# Nanobody variants against a Sphingobacteriaceae receiver domain protein

The target was a response regulator receiver domain-containing protein from Sphingobacteriaceae.

Target sequence: MDTLTKILVIGTNEKILATVLRLLNTNESWRATGVSNAEEALQKCREQHYQILLIGAGLTDTEEHDLSRRIKEIHTDIHVIPHYGGGSGLLFAEIYLALGTTNQAQ

Starting nanobody, numbered sequentially along its chain: QLQLQESGPGLVKPSETLSLTCTVSGGPLFSPNHYLGWIRQPPGKGLEWIGHIAQSGKTLYNPSLENRVTISVDTSKNQFSLKLSSVTAADTAVYYCARLRLKRIGDLLRLEFYRGQGTLVTVSS

Backbone model:
């Protein structure tokens, strides 16, 4: 509880990305950072550790898998979650389940 | 084959406790990597995750609701329940029980859920 969960969000639509970041950052235990393309995402991951990579709409399936593979080469324990529809209320479930999956395994 | 069915009062007065039960039939309550949870959809709005409980008994709740929410399991009846205290009109919604998991697809984790038909709960004087 005492450490911030760092979340990296990639999104190709600036307005949607801004909305997602605002919602995630309302949780004081989380810190969400946005990037607009895969190269920026990789650079951010080289600069610091993230627990979650959230992939917004706009990437093809191939692009998502390629980015995921490359990010996991930097952070093997990162959870990569594509977020498709369902509204902002499901963002919390996606993140908590990813973090809880690690805890449940222990 | 697996079925989830919500039950409980459809009308709740403000300040009271909303109480719902989900009965699971056609399969076990828990499977590996599955969680039992509650989701709601207020009129004209998107889905909102309320919380879930793992097989271990560990609960996680939406921070906006967590001081008012209790999810519990009754394994002898193959049921789990939701209690939401101190309700207001803002809690009017269709409530769904669900089985949740993160499905691994290559290097990605995708939320998958199987839900019941839903039950409308109206909070009104």
């Amino acid at each position: 509880m005492d450490t911030l969960t760092k979340i990296l969000v990639i999104g190709t639509n600036e307005k949607i990305l801004a909305t997602v970041l605002r919602l995630l950052n309302t949780n004081e235990s989380w810190r969400a950072t946005g990037v607009s393309n895969a190269e920026e995402a990789l650079q951010k991951c080289r600069e610091q550790h993230y627990q979650i990579l959230l992939i917004g709409a706009g990437l093809t399936d191939t692009e998502e898998h390629d980015l995921s593979r490359r990010i996991k080469e930097i952070h093997t324990d990162i959870h990569v979650i594509p977020h498709y529809g369902g509204g902002s209320g499901l963002l919390f479930a996606e993140i908590y389940l990813a973090l809880g999956t690690t805890n449940q395994a222990q | 084959q697996l079925q989830l069915q919500e039950s409980g009062p459809g009308l709740v007065k403000p300040s009271e406790t909303l109480s719902l039960t989900c009965t699971v039939s056609g399969g076990p309550l828990f499977s590996p990597n599955h969680y039992l949870g509650w989701i709601r959809q207020p009129p004209g709005k998107g889905l909102e995750w309320i919380g879930h409980i793992a097989q271990s008994g560990k609960t996680l709740y939406n921070p906006s609701l967590e001081n008012r929410v209790t999810i519990s399991v009754d394994t002898s009846k193959n049921q789990f329940s939701l209690k939401l205290s101190s309700v207001t009109a803002a809690d009017t919604a269709v409530y769904y029980c669900a089985r949740l998991r993160l499905k691994r697809i290559g290097d990605l984790l995708r939320l998958e859920f199987y839900r019941g038909q839903g039950t409308l709960v109206t909070v009104s004087s």

All structures and binding effects here were computed, and experiments might show something different.

## 1. L102Y

The first candidate put tyrosine in place of L102, a binder CDR3 residue that rested against target L97 and A98. The result was a large predicted loss, and the starting sequence remained the working design. No reliable bound arrangement emerged, so there were no new contacts to read. A rigid ring with a polar tip may have fitted poorly on this nonpolar stretch of target helix.

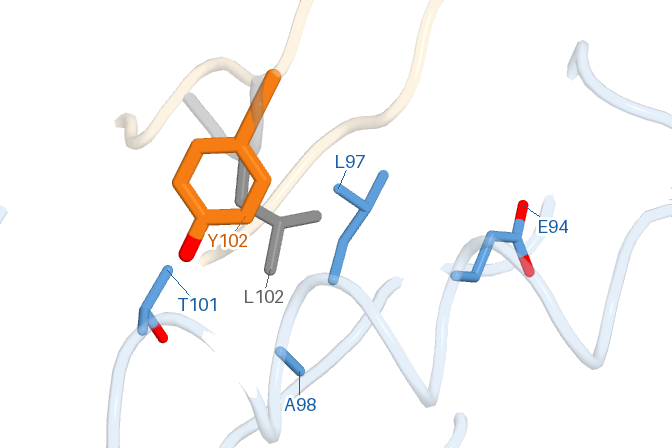
L102Y, with the old side chain in gray, the new one in orange, and target E94, L97, A98 and T101 in blue. Here and below, any dashes link polar atoms that lie close in one sampled model; a bond that most other predictions lack is treated as absent in the text.

## 2. Y35L

In CDR1, binder Y35 touched target L97 and was changed to leucine. This was computed to be unfavorable and was dropped. The nanobody could not be placed on the target with confidence. Leucine is hydrophobic but lacks the reach and flat face of tyrosine, either of which may have mattered for covering target L97.

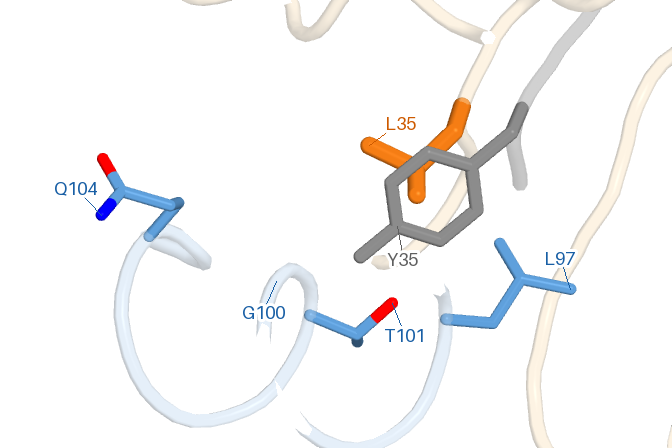
Y35L beside target L97, G100, T101 and Q104.

## 3. L102W

Binder L102, in contact with target L97 and A98, next became tryptophan. A predicted loss followed, milder than with tyrosine, and leucine stayed. The modelled complex was again uncertain. Excess bulk was a plausible cause, though size alone could not explain why the larger tryptophan cost less than tyrosine.

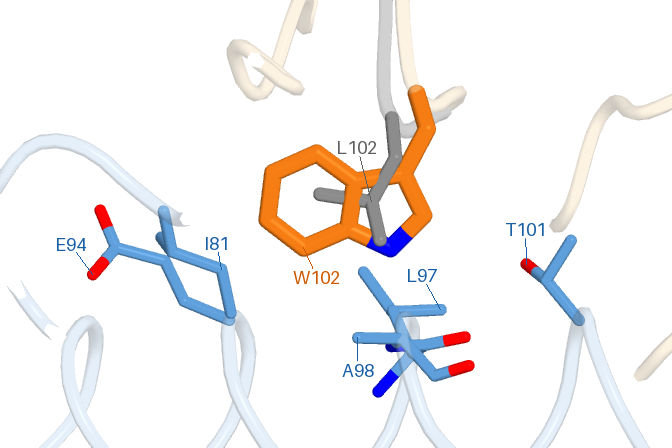
L102W with target I81, E94, L97, A98 and T101.

## 4. L102F

Phenylalanine was tried at the same binder position, where leucine met target L97 and A98. The mutation was computed to be strongly unfavorable and was not kept. It gave no dependable binding geometry. Since phenylalanine has no hydroxyl, polarity was unlikely to be the shared problem. All three aromatics fell below leucine, suggesting that the site suited a compact aliphatic side chain better than a ring.

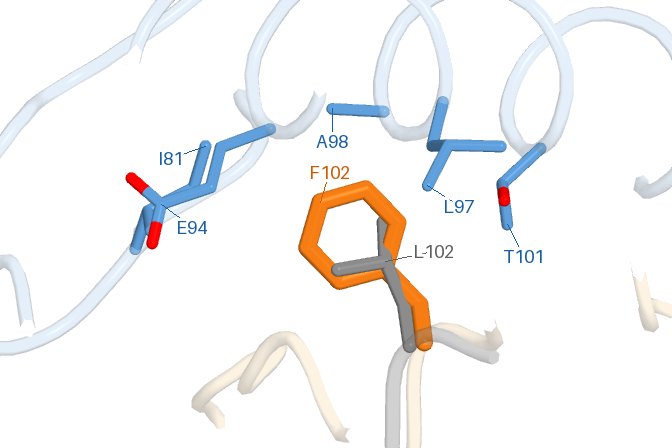
L102F near target I81, E94, L97, A98 and T101.

## 5. L109V

Binder L109 in CDR3 leaned on target H79 and shared a backbone hydrogen bond with target V80, on a strand. Shortening it to valine left predicted binding essentially unchanged, and the working design kept leucine.

V109 preserved the backbone bond and touched target I81 instead of H79, while binder D107 lost its backbone hydrogen bond to target K72. The tolerance may have reflected the survival of the main-chain link to the strand.

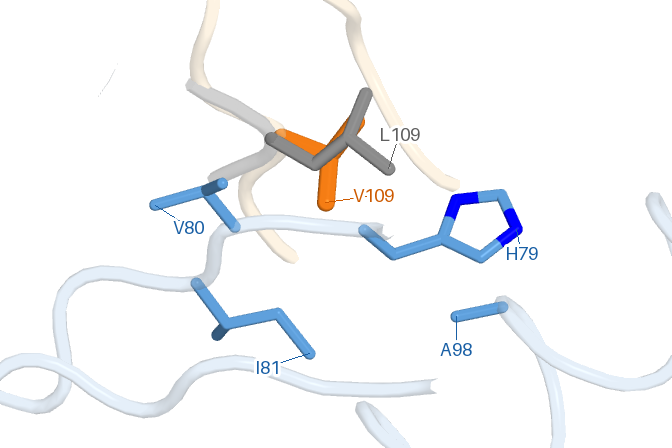
L109V alongside target H79, V80, I81 and A98.

## 6. L102Y and D107E

This candidate combined L102Y with D107E. Binder L102 had contacted target L97 and A98, while binder D107 lay against target S68 and K72 and made a backbone hydrogen bond to the latter. Together the mutations produced a predicted loss, and neither was retained.

The bound structure was too uncertain to interpret. The loss was smaller than for L102Y alone, so glutamate may have offset some of the cost, but D107E was never examined by itself.

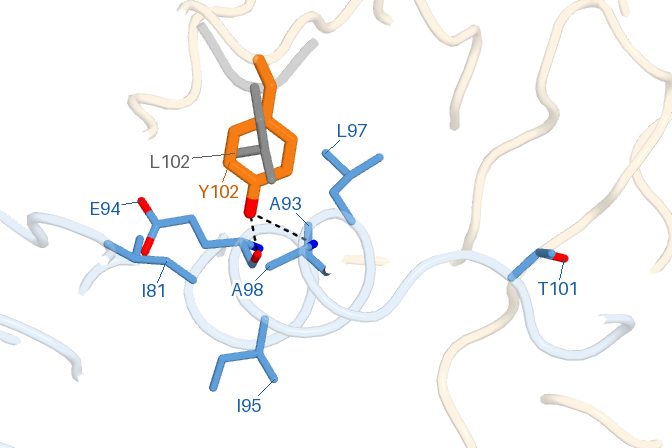
The L102Y mutation of the pair, with target residues including I81, E94, L97 and A98.

## 7. D107Y

Tyrosine replaced binder D107, the aspartate that touched target S68 and K72 and had a backbone hydrogen bond to K72. The change was computed to be favorable, and this candidate became the working design.

Y107 lay along a target helix, meeting H65, S68, R69 and K72, without the earlier hydrogen bond. Binder L108 lost contact with target H65, as did binder R110 with target Y84. An acid might seem the natural partner for this basic patch, but arginine and lysine also have long hydrocarbon stems. A broad ring covering successive helical turns probably made better use of that surface.

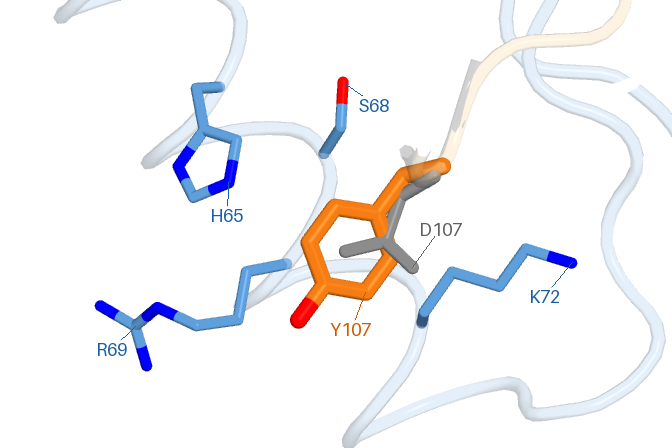
D107Y against target H65, S68, R69 and K72.

## 8. L108D

The neighboring binder residue, L108, sat on target V80 and P82 and was mutated to aspartate. With a predicted loss, the candidate was set aside. D108 still touched target P82 and formed a hydrogen bond to target S68, but it left V80 and came close to the acidic target E64. Charge repulsion and reduced nonpolar contact likely outweighed the new bond.

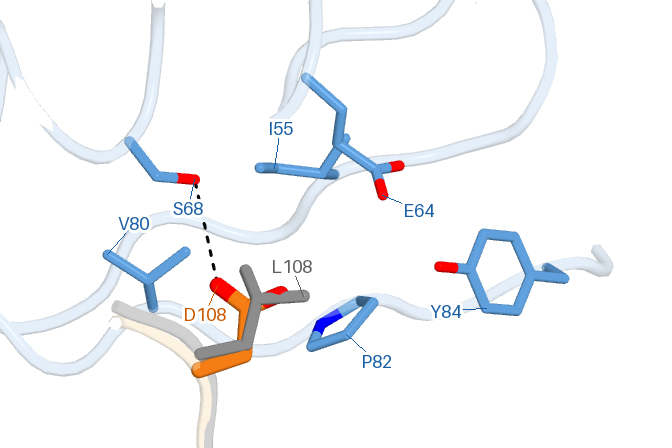
L108D among target I55, E64, S68, V80, P82 and Y84.

## 9. S31L and R104P

Two binder mutations came together, S31L in CDR1 and R104P in CDR3. S31 had no consistent target contact, and R104 held its positive charge near target K72. The pair brought a predicted gain, and both entered the working design.

Neither new residue touched the target steadily. Removing the arginine may have relieved repulsion, and proline may have stiffened the loop, but a contribution from L31 could not be excluded. The gain belonged to the pair.

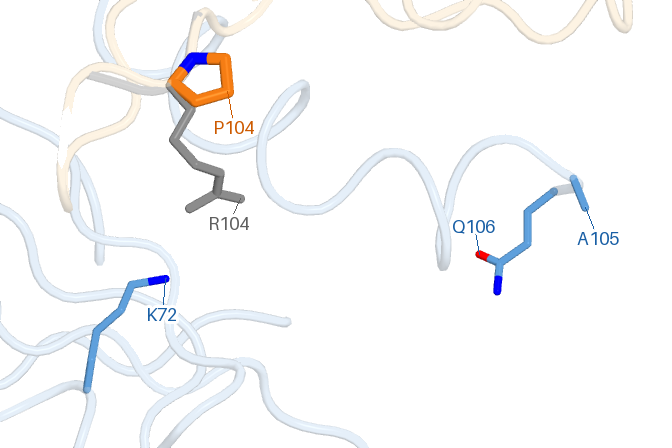
The R104P mutation of the pair, with target K72, A105 and Q106.

## 10. L100P and L108F

Binder L100, which only grazed target L97, became proline, while binder L108, resting on target V80 and P82, became phenylalanine. The combination was computed to be highly unfavorable and was discarded.

P100 contacted target L97, and F108 reached target E64 and S68 as well as V80 and P82. These broader contacts did not explain the loss. Proline might have distorted the base of CDR3, or the ring might have crowded its site, and the two effects could not be separated.

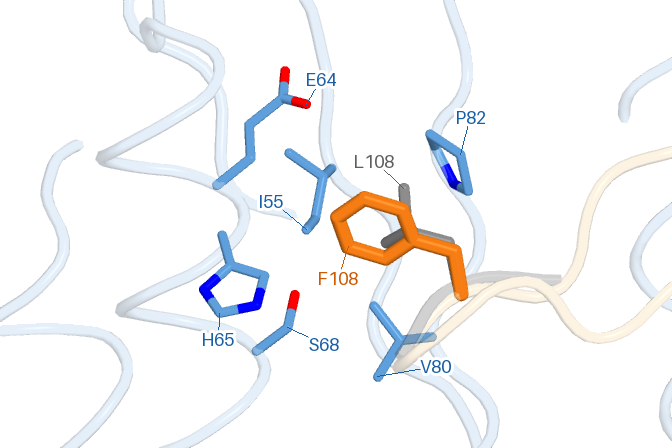
The L108F mutation of the pair, with target I55, E64, H65, S68, V80 and P82.

## 11. L100N

Binder L100, with its glancing contact to target L97, was now changed alone, to asparagine. The predicted loss was large, so leucine remained.

N100 brushed target L97 much as before. Elsewhere, binder W49 lost its backbone hydrogen bond to target G89, and binder L111 came away from target L90. These indirect changes suggested that L100 helped hold the binding surface in shape, a job for which a polar amide would be poorly suited.

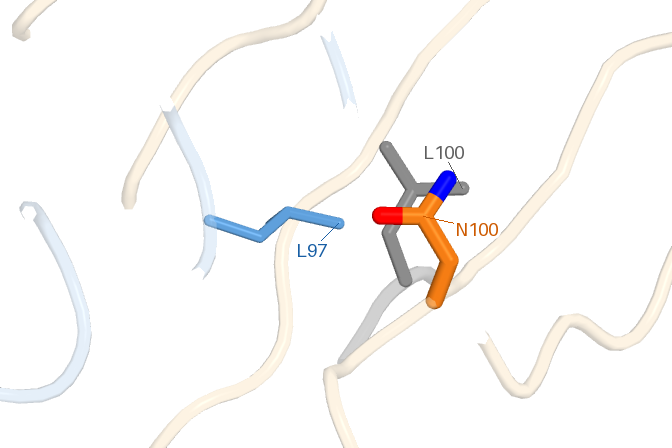
L100N next to target L97.

## 12. L60F and L109I

This candidate paired L60F in CDR2 with L109I in CDR3. Binder L60 had touched target Y96, and binder L109 had met target H79 while bonding through its backbone to target V80. The outcome was a predicted loss, leaving the working design as it was.

F60 stayed on target Y96, and I109 kept the leucine's interactions while adding target I81. Binder R110 gained contact with target P82, and binder L47 lost target L90. This candidate alone could not show which mutation was responsible.

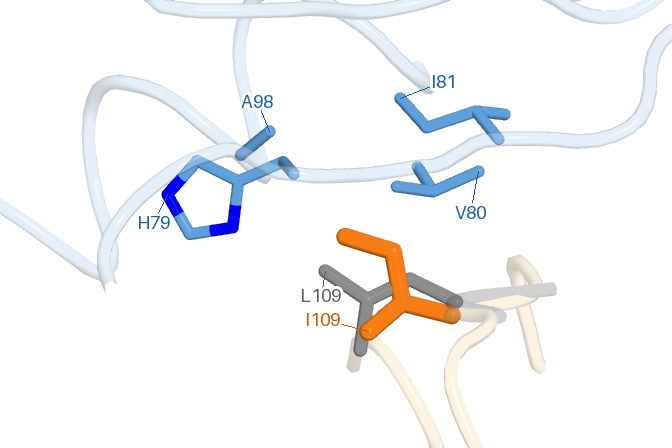
The L109I mutation of the pair, with target H79, V80, I81 and A98.

## 13. L111N

In CDR3, binder L111 nestled against target L90 and E94. Its replacement by asparagine was computed to be very unfavorable and was not carried forward. No trustworthy complex was obtained. As the two side chains are of broadly similar size, the likely cause was the loss of nonpolar surface against the target helix, along with the cost of burying an amide.

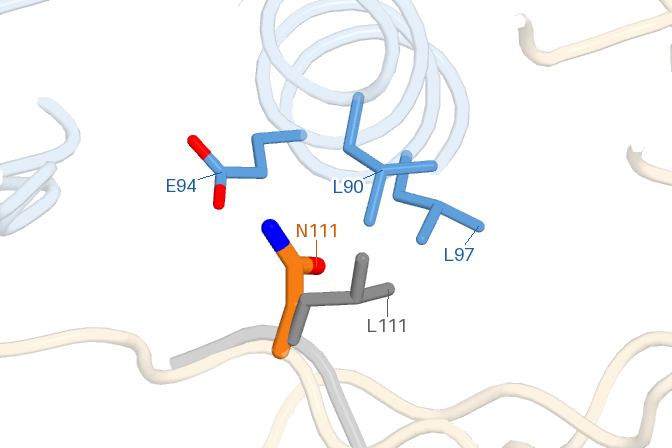
L111N facing target L90, E94 and L97.

## 14. Y107A

Binder Y107, which spanned target H65, S68, R69 and K72, was cut back to alanine. A large predicted loss resulted, and tyrosine was retained.

A107 touched only target K72, with which it regained a backbone hydrogen bond, and binder L108 again reached target H65. These restored interactions did not compensate, supporting the inference that coverage of the helix by the ring was what counted here.

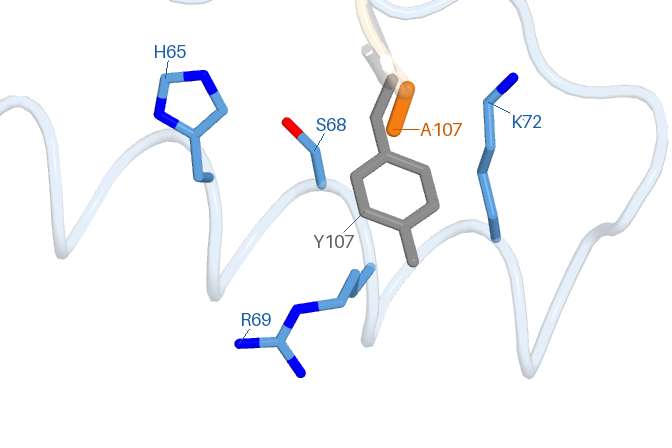
Y107A with target H65, S68, R69 and K72.

## 15. K58L

Leucine was substituted for binder K58, a CDR2 residue without a lasting target contact. Predicted binding stayed about level, and the working design kept lysine. L58 found no steady partner either, so the position probably lay too far outside the interface for its charge or hydrophobicity to matter much.

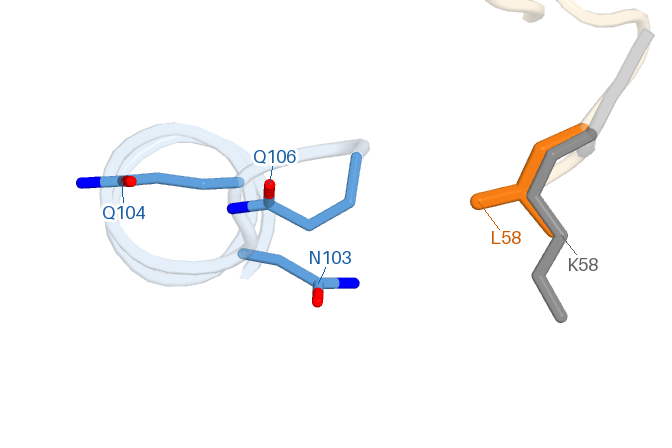
L58 replacing K58 (K58L), shown with target N103, Q104 and Q106.

## 16. L60Y

Binder L60, lying against target Y96, was changed to tyrosine. This gave a predicted gain and was adopted into the working design.

Y60 had the same partner, and binder L47 lost its contact with target L90, so the contacts alone did not account for the gain. Two aromatic rings may have fitted together better than leucine and a ring. Whether the hydroxyl mattered stayed open, because phenylalanine had been tried only together with L109I.

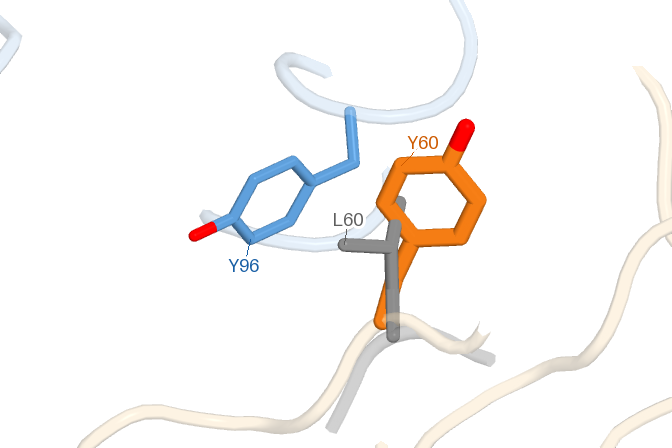
L60Y beside target Y96.

## 17. H52L

In CDR2, binder H52 contacted target L97 and was replaced by leucine. The mutation was computed to be strongly unfavorable, and histidine stayed. L52 touched target A93 instead of L97. Although leucine looks like a good match for a nonpolar surface, the flat histidine ring may have fitted target L97 better, or its polar atoms may have supported nearby binder residues.

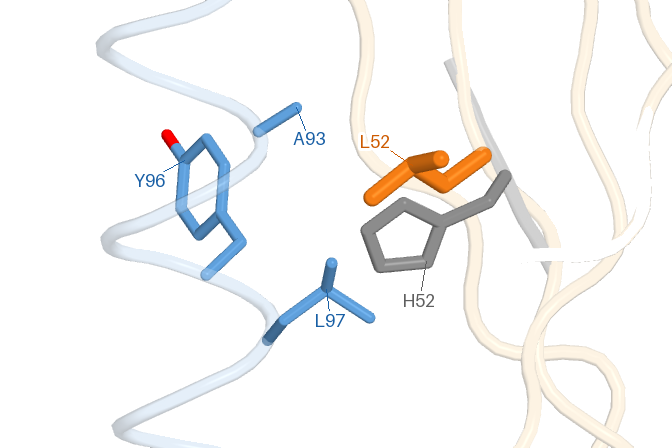
H52L near target A93, Y96 and L97.

## 18. L109I

Isoleucine was introduced alone at binder L109, which touched target H79 and shared a backbone hydrogen bond with target V80. The candidate showed a predicted loss and was not kept.

I109 preserved both interactions and added target I81. Binder L100 also settled onto target L97, and binder R110 onto target P82. The added contacts left the loss unexplained, and branching near the backbone was an insufficient reason, since valine had been tolerated in the starting design. The result did suggest that L109I had contributed to the loss in candidate 12.

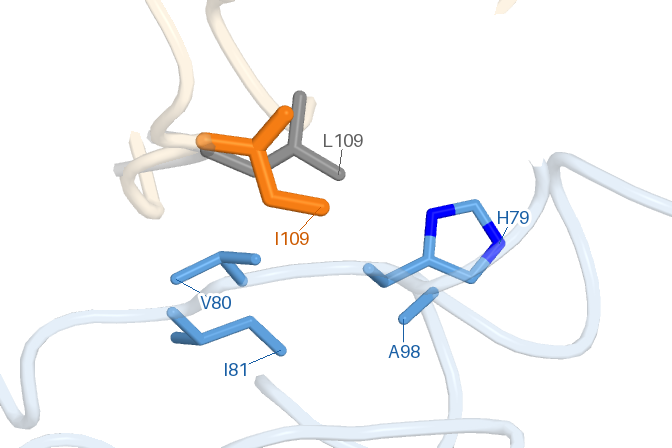
L109I alongside target H79, V80, I81 and A98.

## The final design and what the predictions favor

Candidate 16 was the best overall. It carried S31L, L60Y, R104P and D107Y, and showed a large predicted gain over the start, with a confidently modelled interface.

Final sequence: QLQLQESGPGLVKPSETLSLTCTVSGGPLFLPNHYLGWIRQPPGKGLEWIGHIAQSGKTYYNPSLENRVTISVDTSKNQFSLKLSSVTAADTAVYYCARLRLKPIGYLLRLEFYRGQGTLVTVSS

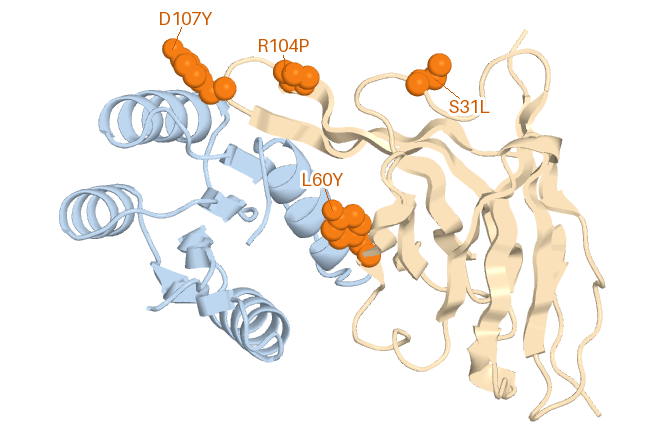
The whole final complex, with the target in pale blue, the binder in pale orange and the side chains that differ from the start as orange spheres.

The predictions favored a binder that covered two target surfaces with nonpolar and aromatic side chains. On the first, from target G89 to A98, binder framework residue W49 made a backbone hydrogen bond to G89 and touched L90, F92, A93 and Y96, with binder E48 and P63 also contributing. Those framework positions were never varied. Around them, the preferred binder residues were tyrosine at 35 and histidine at 52 against target L97, tyrosine at 60 against target Y96, and leucines at 102 and 111.

On the second surface, the predictions favored a broad ring at binder 107 across target H65 to K72, leucine at 108 over target V80 and P82, and leucine or valine at 109 with its backbone bonded to the target strand. Leucine at binder 100 and the L31 and P104 pair were also favored, despite little direct contact.

The binder changes to avoid were aromatics at 102, asparagine at 100 or 111, leucine at 35 or 52, alanine at 107, isoleucine at 109, and an acid at 108 near target E64. Extra contacts did not reliably bring a predicted gain, and the fit of each side chain to its own site appeared to matter more.